The target is prophage pi2 protein 40 from Clostridia, possibly just one domain of it: MERILTIDGRQVKFKSTGAFLLKYKVQFNRDAIKDIFRLAAAIDKENNTLTDIDAFDLELFYNLVWVLAKTADPQLPPPVEWLDSFSEFPLMDIIPEISDMIFSCLTSTAPFKKK

The starting binder is a nanobody: EVKLVESGGGLVQPGGSLRLSCAASGFTSGILLMGWYRQTPGKQRDLVADIRFDGIINYGDSVKGRFTISRDNTKNTVYLQMNSLKPEDTAVYYCAALTLHGGFRWYWGQGTQVTVSS

The predicted pose of the binder on its target:
């Protein structure tokens, strides 16, 4: 799955492949599925708002976004260097646009199927 | 658009059994997790059981060994088999789903009443 978003006036490519979980593990030495459920736990279940989000939770959101961008452009800089190249990086607007791409990387296990 | 429909609630005697169903429809992207929460008046919703997209199951401590969550072959319907029911299991049972559609989002059904009494 591939997608292009305009971020800070720049076109940024995102790509999801079967390698997403491994790329995340190699880059961050973390389990992407565990981190996704941690981020889900930061969501108030009744009103779908972020509650006590912290700097580590924000880092996990950035990490998910970066792996998709790195997959589309193998020459992409490391996360902090890449993010530093933007004047504005509206994370909370970007996540909704690419979150289904993250799920598509997980569907090779035992996903809930839509009907 | 997105809809969760519970069924199977009712009145049952202590020691009895009930099976709840939750059918999900209108989900354009995948469901990370489906499960059941229960609520009594004046209290927060408590986890009863959930099942992740990868089959990992989690139970609330008070229902372990008595309740079983399962998913059917369509993968968008979950069941809660409730055995050895006790009066303290009396509550409204809500189906919940966590998705990645439009960000991380939780959805709830309208709830089904389970009453355990003589």
């Amino acid at each position: 799955m591939e997608r292009i978003l305009t971020i800070d006036g720049r076109q940024v490519k995102f790509k999801s492949t079967g390698a997403f979980l491994l790329k995340y593990k190699v880059q961050f030495n973390r389990d992407a599925i565990k981190d996704i459920f941690r981020l889900a736990a930061a969501i108030d279940k009744e009103n779908n708002t972020l509650t006590d989000i912290d700097a580590f939770d924000l880092e996990l959101f950035y990490n998910l976004v970066w792996v998709l961008a790195k997959t589309a452009d193998p020459q992409l800089p490391p996360p902090v260097e890449w993010l530093d190249s933007f004047s504005e990086f509206p994370l909370m607007d970007i996540i909704p646009e690419i979150s289904d791409m993250i799920f598509s990387c997980l569907t090779s296990t035992a996903p809930f199927k839509k009907k | 658009e997105v809809k969760l429909v519970e069924s199977g609630g009712g009145l049952v005697q202590p020691g009895g059994s009930l099976r709840l169903s939750c059918a999900a429809s209108g989900f354009t992207s995948g469901i990370l997790l489906m499960g059941w929460y229960r609520q009594t008046p004046g209290k927060q919703r408590d986890l009863v059981a959930d099942i992740r997209f990868d089959g990992i199951i989690n139970y609330g401590d008070s229902v372990k060994g008595r309740f079983t969550i399962s998913r059917d072959n369509t993968k968008n319907t979950v069941y809660l088999q409730m055995n050895s029911l006790k009066p303290e299991d009396t509550a409204v049972y809500y189906c919940a789903a966590l998705t990645l559609h439009g960000g991380f989002r939780w959805y709830w059904g309208q709830g089904t009443q389970v009453t355990v009494s003589s």

The site is a largely helical, hydrophobic surface, with target I33, I36, F37, A40 and I43 in one stretch, I95, S99, I102, F103 and L106 in another, and F61 also contributing. The nanobody meets it with all three CDRs and a few framework residues. Numbering is sequential along each chain and follows no antibody scheme.

All structures and outcomes here come from computational prediction, and none has been confirmed by experiment. Each step makes one edit to the parent, meaning the best design so far, and an edit is carried forward only if it improves on that parent.

The first step, F53V in CDR2, gives a poorer predicted binder. The parent's phenylalanine lies against target I33, F37 and L106. Valine keeps L106 but otherwise meets target F103 and T107 in a shifted pose, while binder L32 and L100 come off target F103. A short, branched side chain probably cannot span the patch that the ring covers.

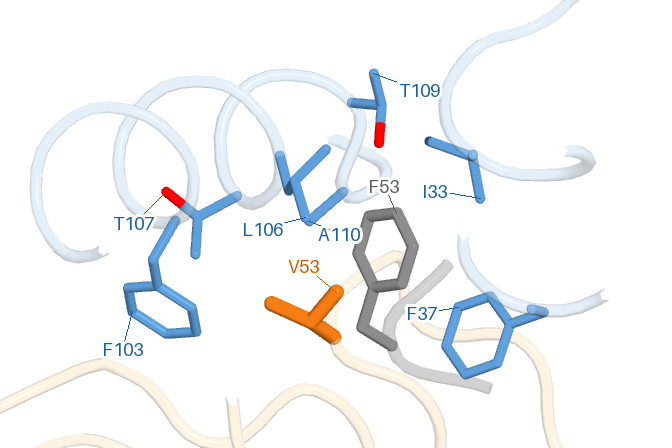
F53V, with the old side chain in gray, the new one in orange and target residues, including I33, F37, F103 and L106, in blue. These views use one predicted model apiece and draw its polar contacts as dashes; some don't hold up in repeat predictions, and the text doesn't count them.

With F53R, the nanobody is far less likely to bind, by the model. Arginine gives up target I33, F37 and L106 and rests only on T107. It has length enough, but its charged tip is presumably a bad match for such an oily patch.

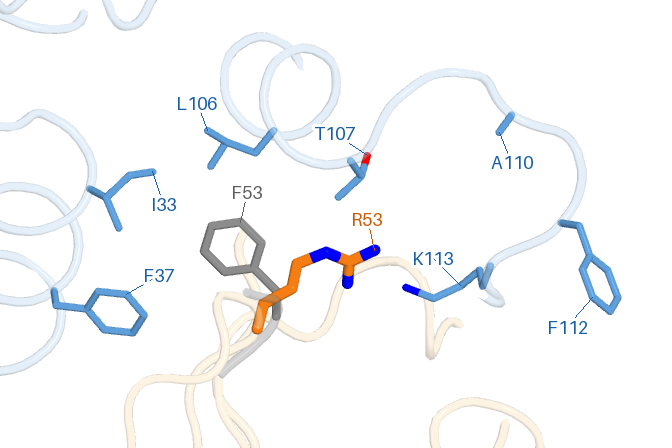
F53R among target residues including I33, F37, L106 and T107.

F53L also makes a poorer predicted binder. Leucine holds on to target L106 alone, the pose moves, and binder L100 and G103 lose their backbone hydrogen bonds to target S99. Hydrophobicity by itself seems insufficient here, and the substitutions together point to the broad aromatic face of phenylalanine.

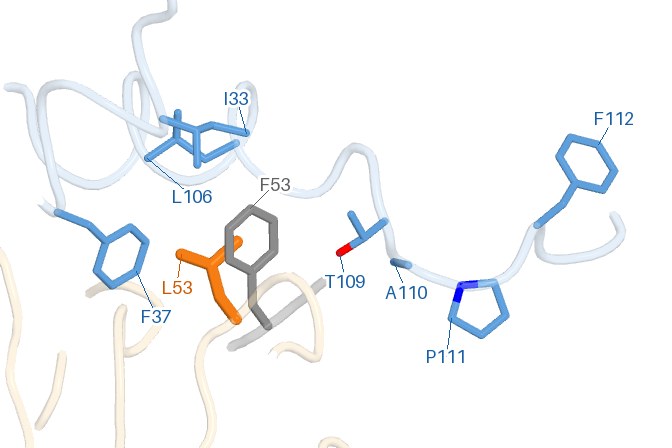
F53L with target I33, F37, L106 and nearby residues.

In CDR1, G30F lowers the modelled likelihood of binding. Glycine only grazes target F103, whereas the new ring sits against both S99 and F103. The nanobody shifts, however, so that binder L100 and G103 no longer hydrogen-bond to target S99 and binder W106 leaves target I43. The added packing apparently does not repay the disturbance to CDR3.

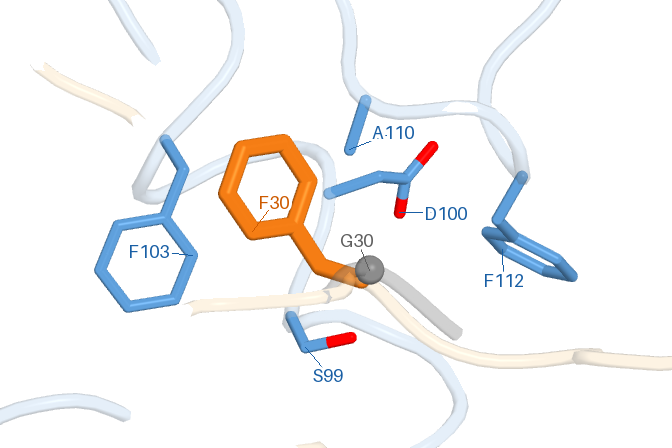
G30F near target S99, D100 and F103, with the old binder superimposed on the new pose.

Back in CDR2, R52N yields a poorer predicted binder. Arginine lies against target F37, and so does asparagine, so the contacts do not explain the difference. The loss of length or of positive charge may matter.

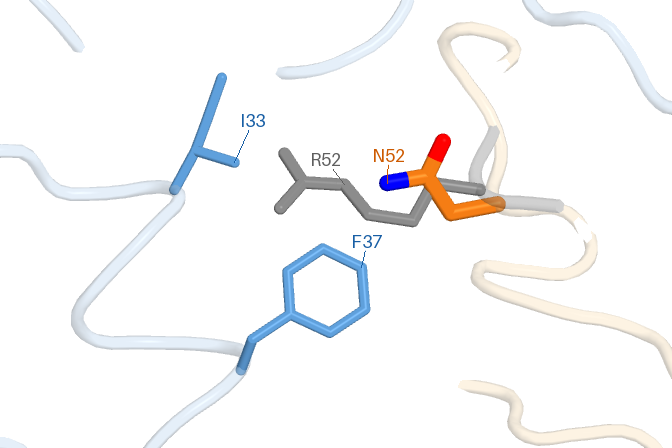
R52N beside target I33 and F37.

The model finds G102M, in CDR3, less likely to bind than the parent. Glycine sits at the edge of the interface, just brushing target P96 and S99. Methionine brushes only P96, so it adds a hydrophobic side chain with apparently little to bury it against.

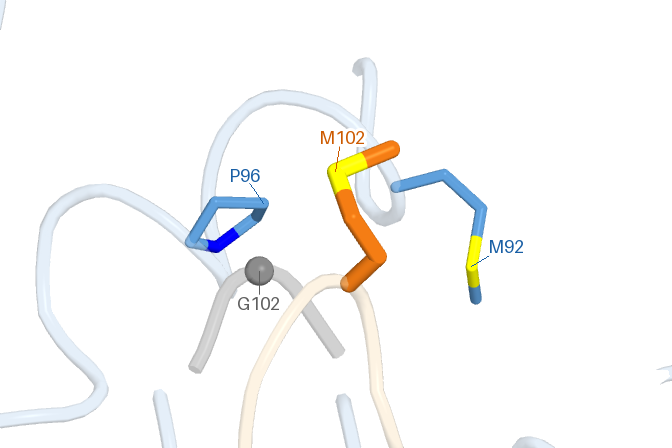
G102M near target M92 and P96, with the old binder overlaid on the new pose.

At the same position, G102K gives a better predicted binder and becomes the new parent. Lysine makes only the glancing contacts with target P96 and S99 that glycine made, so no new interaction accounts for the gain. One possibility is that a flexible, charged side chain suits a rim position open to water better than methionine does.

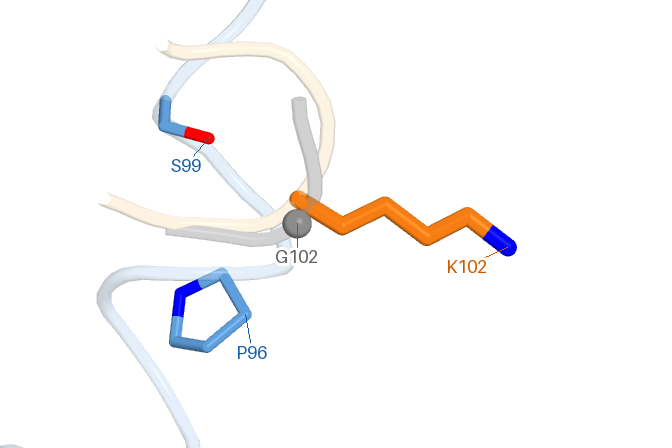
G102K next to target P96 and S99.

On this parent, which now carries K102, R52Q is a much poorer predicted binder. Glutamine still meets target F37, and CDR3 even gains contacts: binder L100 reaches target I36, and binder H101 and K102 hydrogen-bond to target D100. Against that, binder L32 loses target F103 and binder F104 loses target F61. Those hydrophobic contacts may be worth more than the new polar ones.

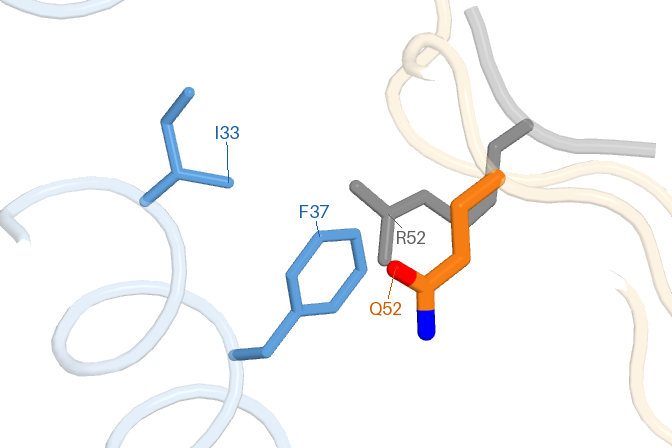
R52Q with target I33 and F37.

H101Y, in CDR3, leaves the nanobody less likely to bind, by the model. With histidine, this position makes a backbone hydrogen bond to target S99, while tyrosine finds no consistent contact with the target. The larger ring may alter how this part of the loop presents its main chain.

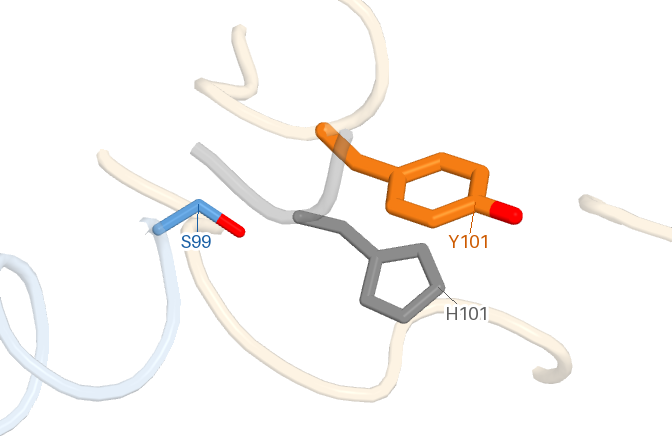
H101Y alongside target S99.

K102I produces a much poorer predicted binder. Where lysine skims target P96 and S99, isoleucine settles against target F61, L91, M92 and I95. The pose changes, and target S99 loses its packing with binder L100 and its hydrogen bond with the backbone of binder G103. The isoleucine seems to draw the loop toward a neighbouring hydrophobic patch at the expense of its original seat.

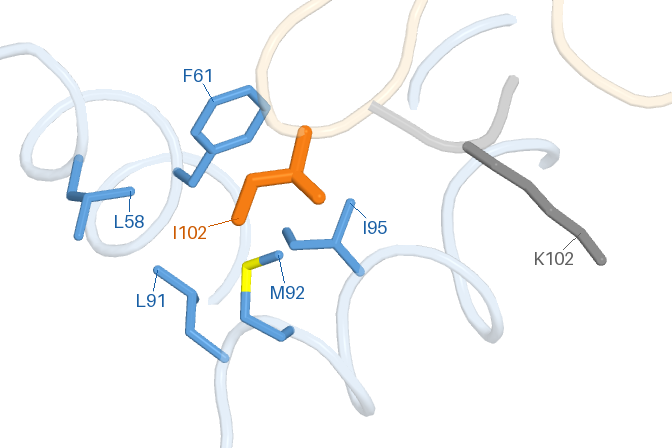
K102I with target F61, L91, M92 and I95, the old binder being laid over the new pose.

Further along CDR3, F104R makes binding far less likely in the model. The phenylalanine nestles among target I36, L39, A40, I43 and F61. The arginine variant cannot be placed reliably on the target, so there are no new contacts to interpret. Burying a charge among those nonpolar side chains would be costly, which is the likely cause.

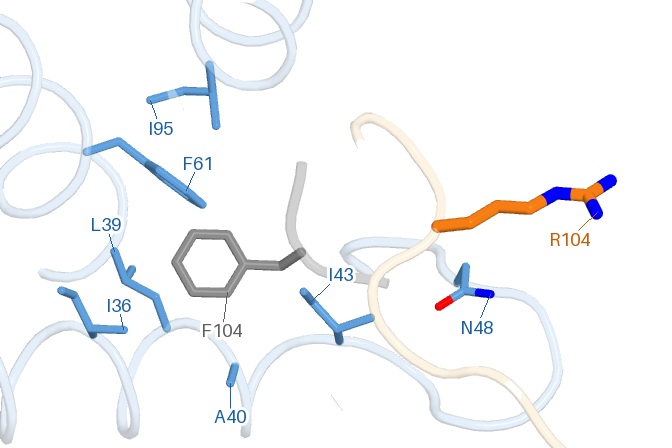
F104R among target I36, L39, A40, I43 and F61, with the variant superimposed on the parent's pose.

R52W is a far poorer predicted binder than the parent. Tryptophan keeps the contact with target F37, but binder L32 in CDR1 trades target F37 and F103 for I36. An aromatic partner for target F37 looks reasonable chemically, yet the bulky indole may crowd a surface that several binder residues already share.

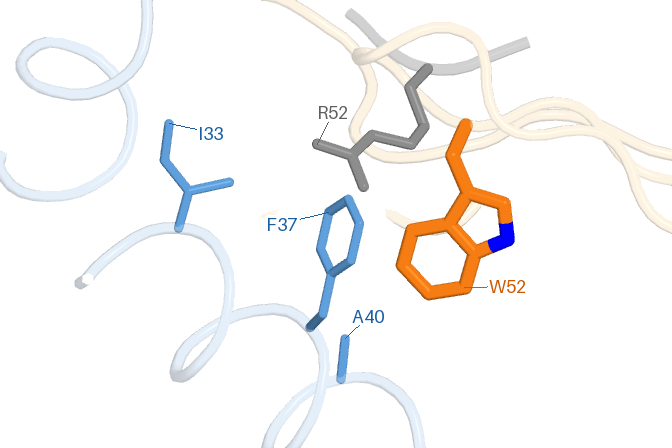
R52W near target I33, F37 and A40.

With L100Y in CDR3, the predicted likelihood of binding drops sharply. Leucine fits against target S99, I102 and F103, with backbone hydrogen bonds to target S99 and D100. Tyrosine still touches target S99 and F103 and hydrogen-bonds to the serine, but loses I102 and D100. The pose shifts too, separating binder L98 from target A40, binder G103 from target S99 and binder F104 from target F61. The space appears to be sized for leucine.

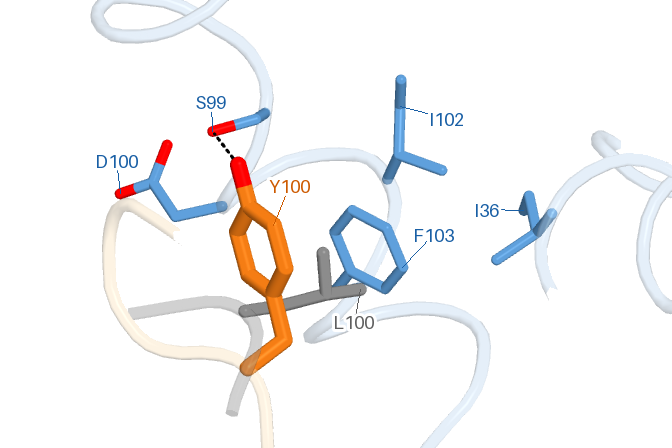
L100Y amid target I36, S99, D100, I102 and F103.

The charge reversal R105E, also in CDR3, makes a much poorer predicted binder. Arginine rests on target N48, which glutamate hardly reaches, and the adjacent binder W106 loses target I43. Arginine may help hold this end of the loop in place, although the edit cannot separate an effect of length from one of charge.

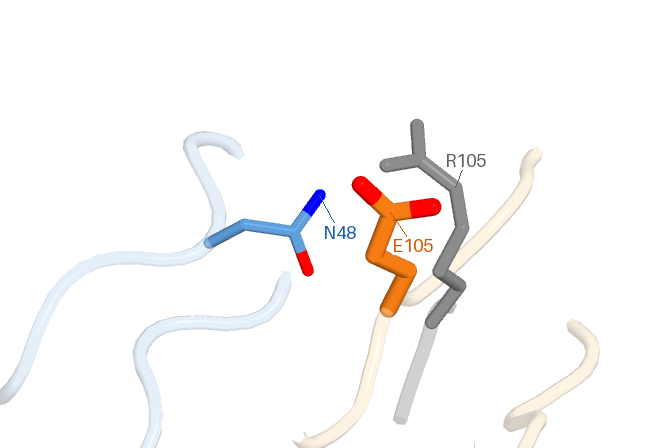
R105E beside target N48.

Next door, W106Y is less likely to bind, according to the model. Tyrosine reproduces tryptophan's packing against target I43 and K45 and its backbone hydrogen bond to target N48. With the same partners before and after, the cause is unclear, though the smaller ring may simply cover less surface.

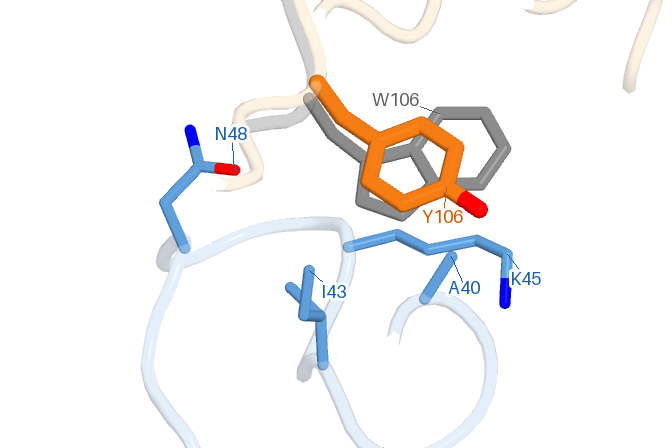
W106Y with target A40, I43, K45 and N48.

G103F, in CDR3, comes out as a poorer predicted binder. Glycine's backbone hydrogen bond to target S99 gives way to ring contacts with target F61, M92 and I95, and binder W106 slips off target I43. This is much the same patch that K102I reached, and again reaching it seems to cost more than it returns.

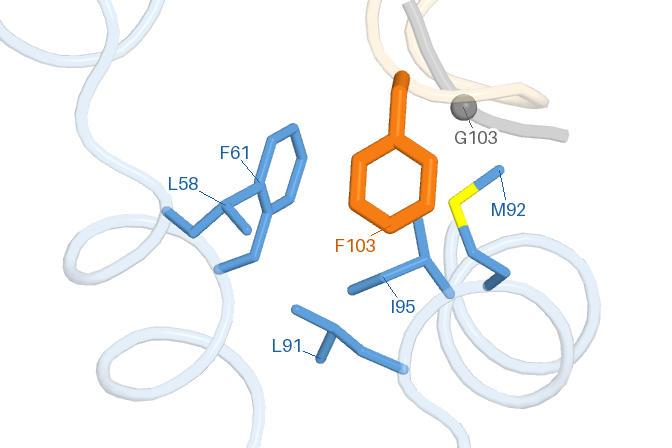
G103F near target F61, M92 and I95, with the old binder placed on the new pose.

By the model, R52F is far less likely to bind. The parent's arginine lies on target F37, but with phenylalanine no dependable arrangement of the complex emerges. Since amides and aromatics alike fall short here, arginine's combination of reach, flexibility and charge may be what counts, though its contact with F37 does not establish that.

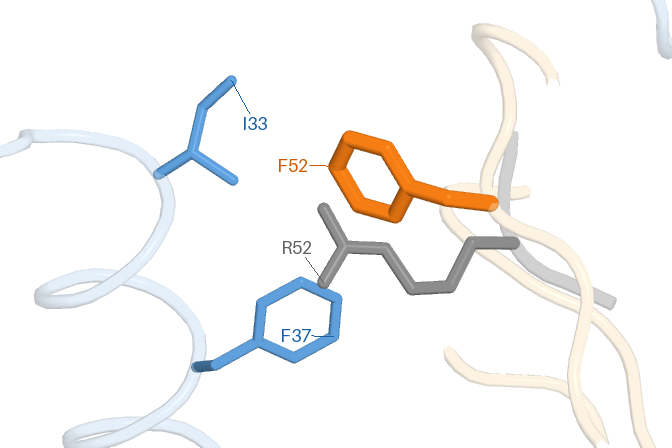
R52F next to target I33 and F37.

L98Y, in CDR3, gives a better predicted binder and is kept. Leucine touches target F37 and A40. Tyrosine retains those, adds target I36, and hydrogen-bonds to the backbone of I36 and A40. Around it, binder W106 gains packing and a hydrogen bond at target A40, binder F104 exchanges target A40 and I43 for L64, and binder F53 lets go of target I33. Tyrosine plausibly suits this spot because its ring covers hydrophobic surface while its hydroxyl finds main-chain partners.

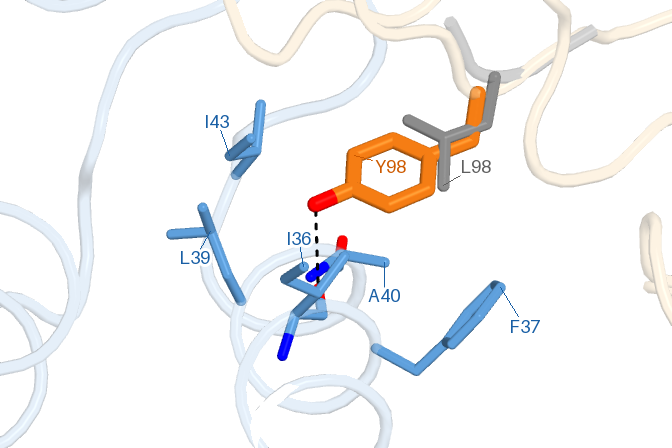
L98Y among target I36, F37, L39, A40 and I43.

The best design overall carries G102K and L98Y. It is a better predicted binder than the starting nanobody, and its interface is modelled with confidence.

Its sequence is: EVKLVESGGGLVQPGGSLRLSCAASGFTSGILLMGWYRQTPGKQRDLVADIRFDGIINYGDSVKGRFTISRDNTKNTVYLQMNSLKPEDTAVYYCAAYTLHKGFRWYWGQGTQVTVSS

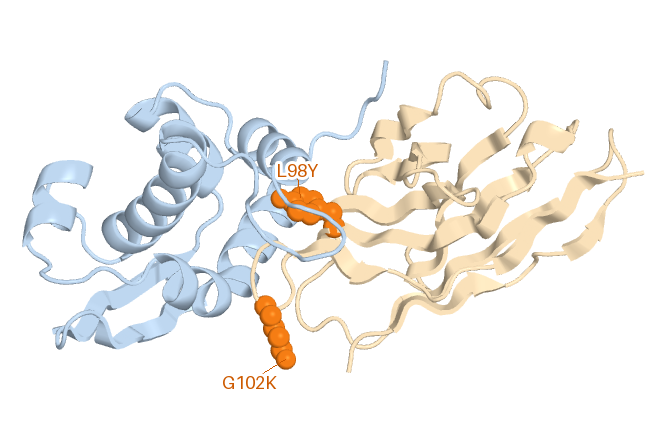
The whole final complex, with the target in pale blue, the binder in pale orange and the side chains changed by L98Y and G102K as orange spheres.

For this target, the predictions favor a closely fitted hydrophobic CDR3 secured by hydrogen bonds involving the main chain. On the binder, that means tyrosine at 98 against target I36, F37 and A40, leucine at 100 against target S99, I102 and F103, phenylalanine at 104 among target I36, L39, F61, L64 and I95, and tryptophan at 106 over target A40, I43 and K45. Between these anchors, the model prefers binder H101, G103 and R105, with lysine at the rim position 102. In CDR2 it favors arginine at 52 and phenylalanine at 53, both on target F37. Binder L32 and L33 also meet that residue, and framework Y37 and W108 meet target K45, but these positions are untested.

The predictions argue against putting a charge at binder 53 or 104, shrinking the aromatics at 53 or 106, enlarging L100, replacing R52 or reversing the charge at 105. They also disfavor hydrophobic bulk at binder 30, 102 or 103. Where such side chains find new packing, backbone hydrogen bonding to target S99 is lost, so an added contact looks most useful when it leaves CDR3 seated where it is.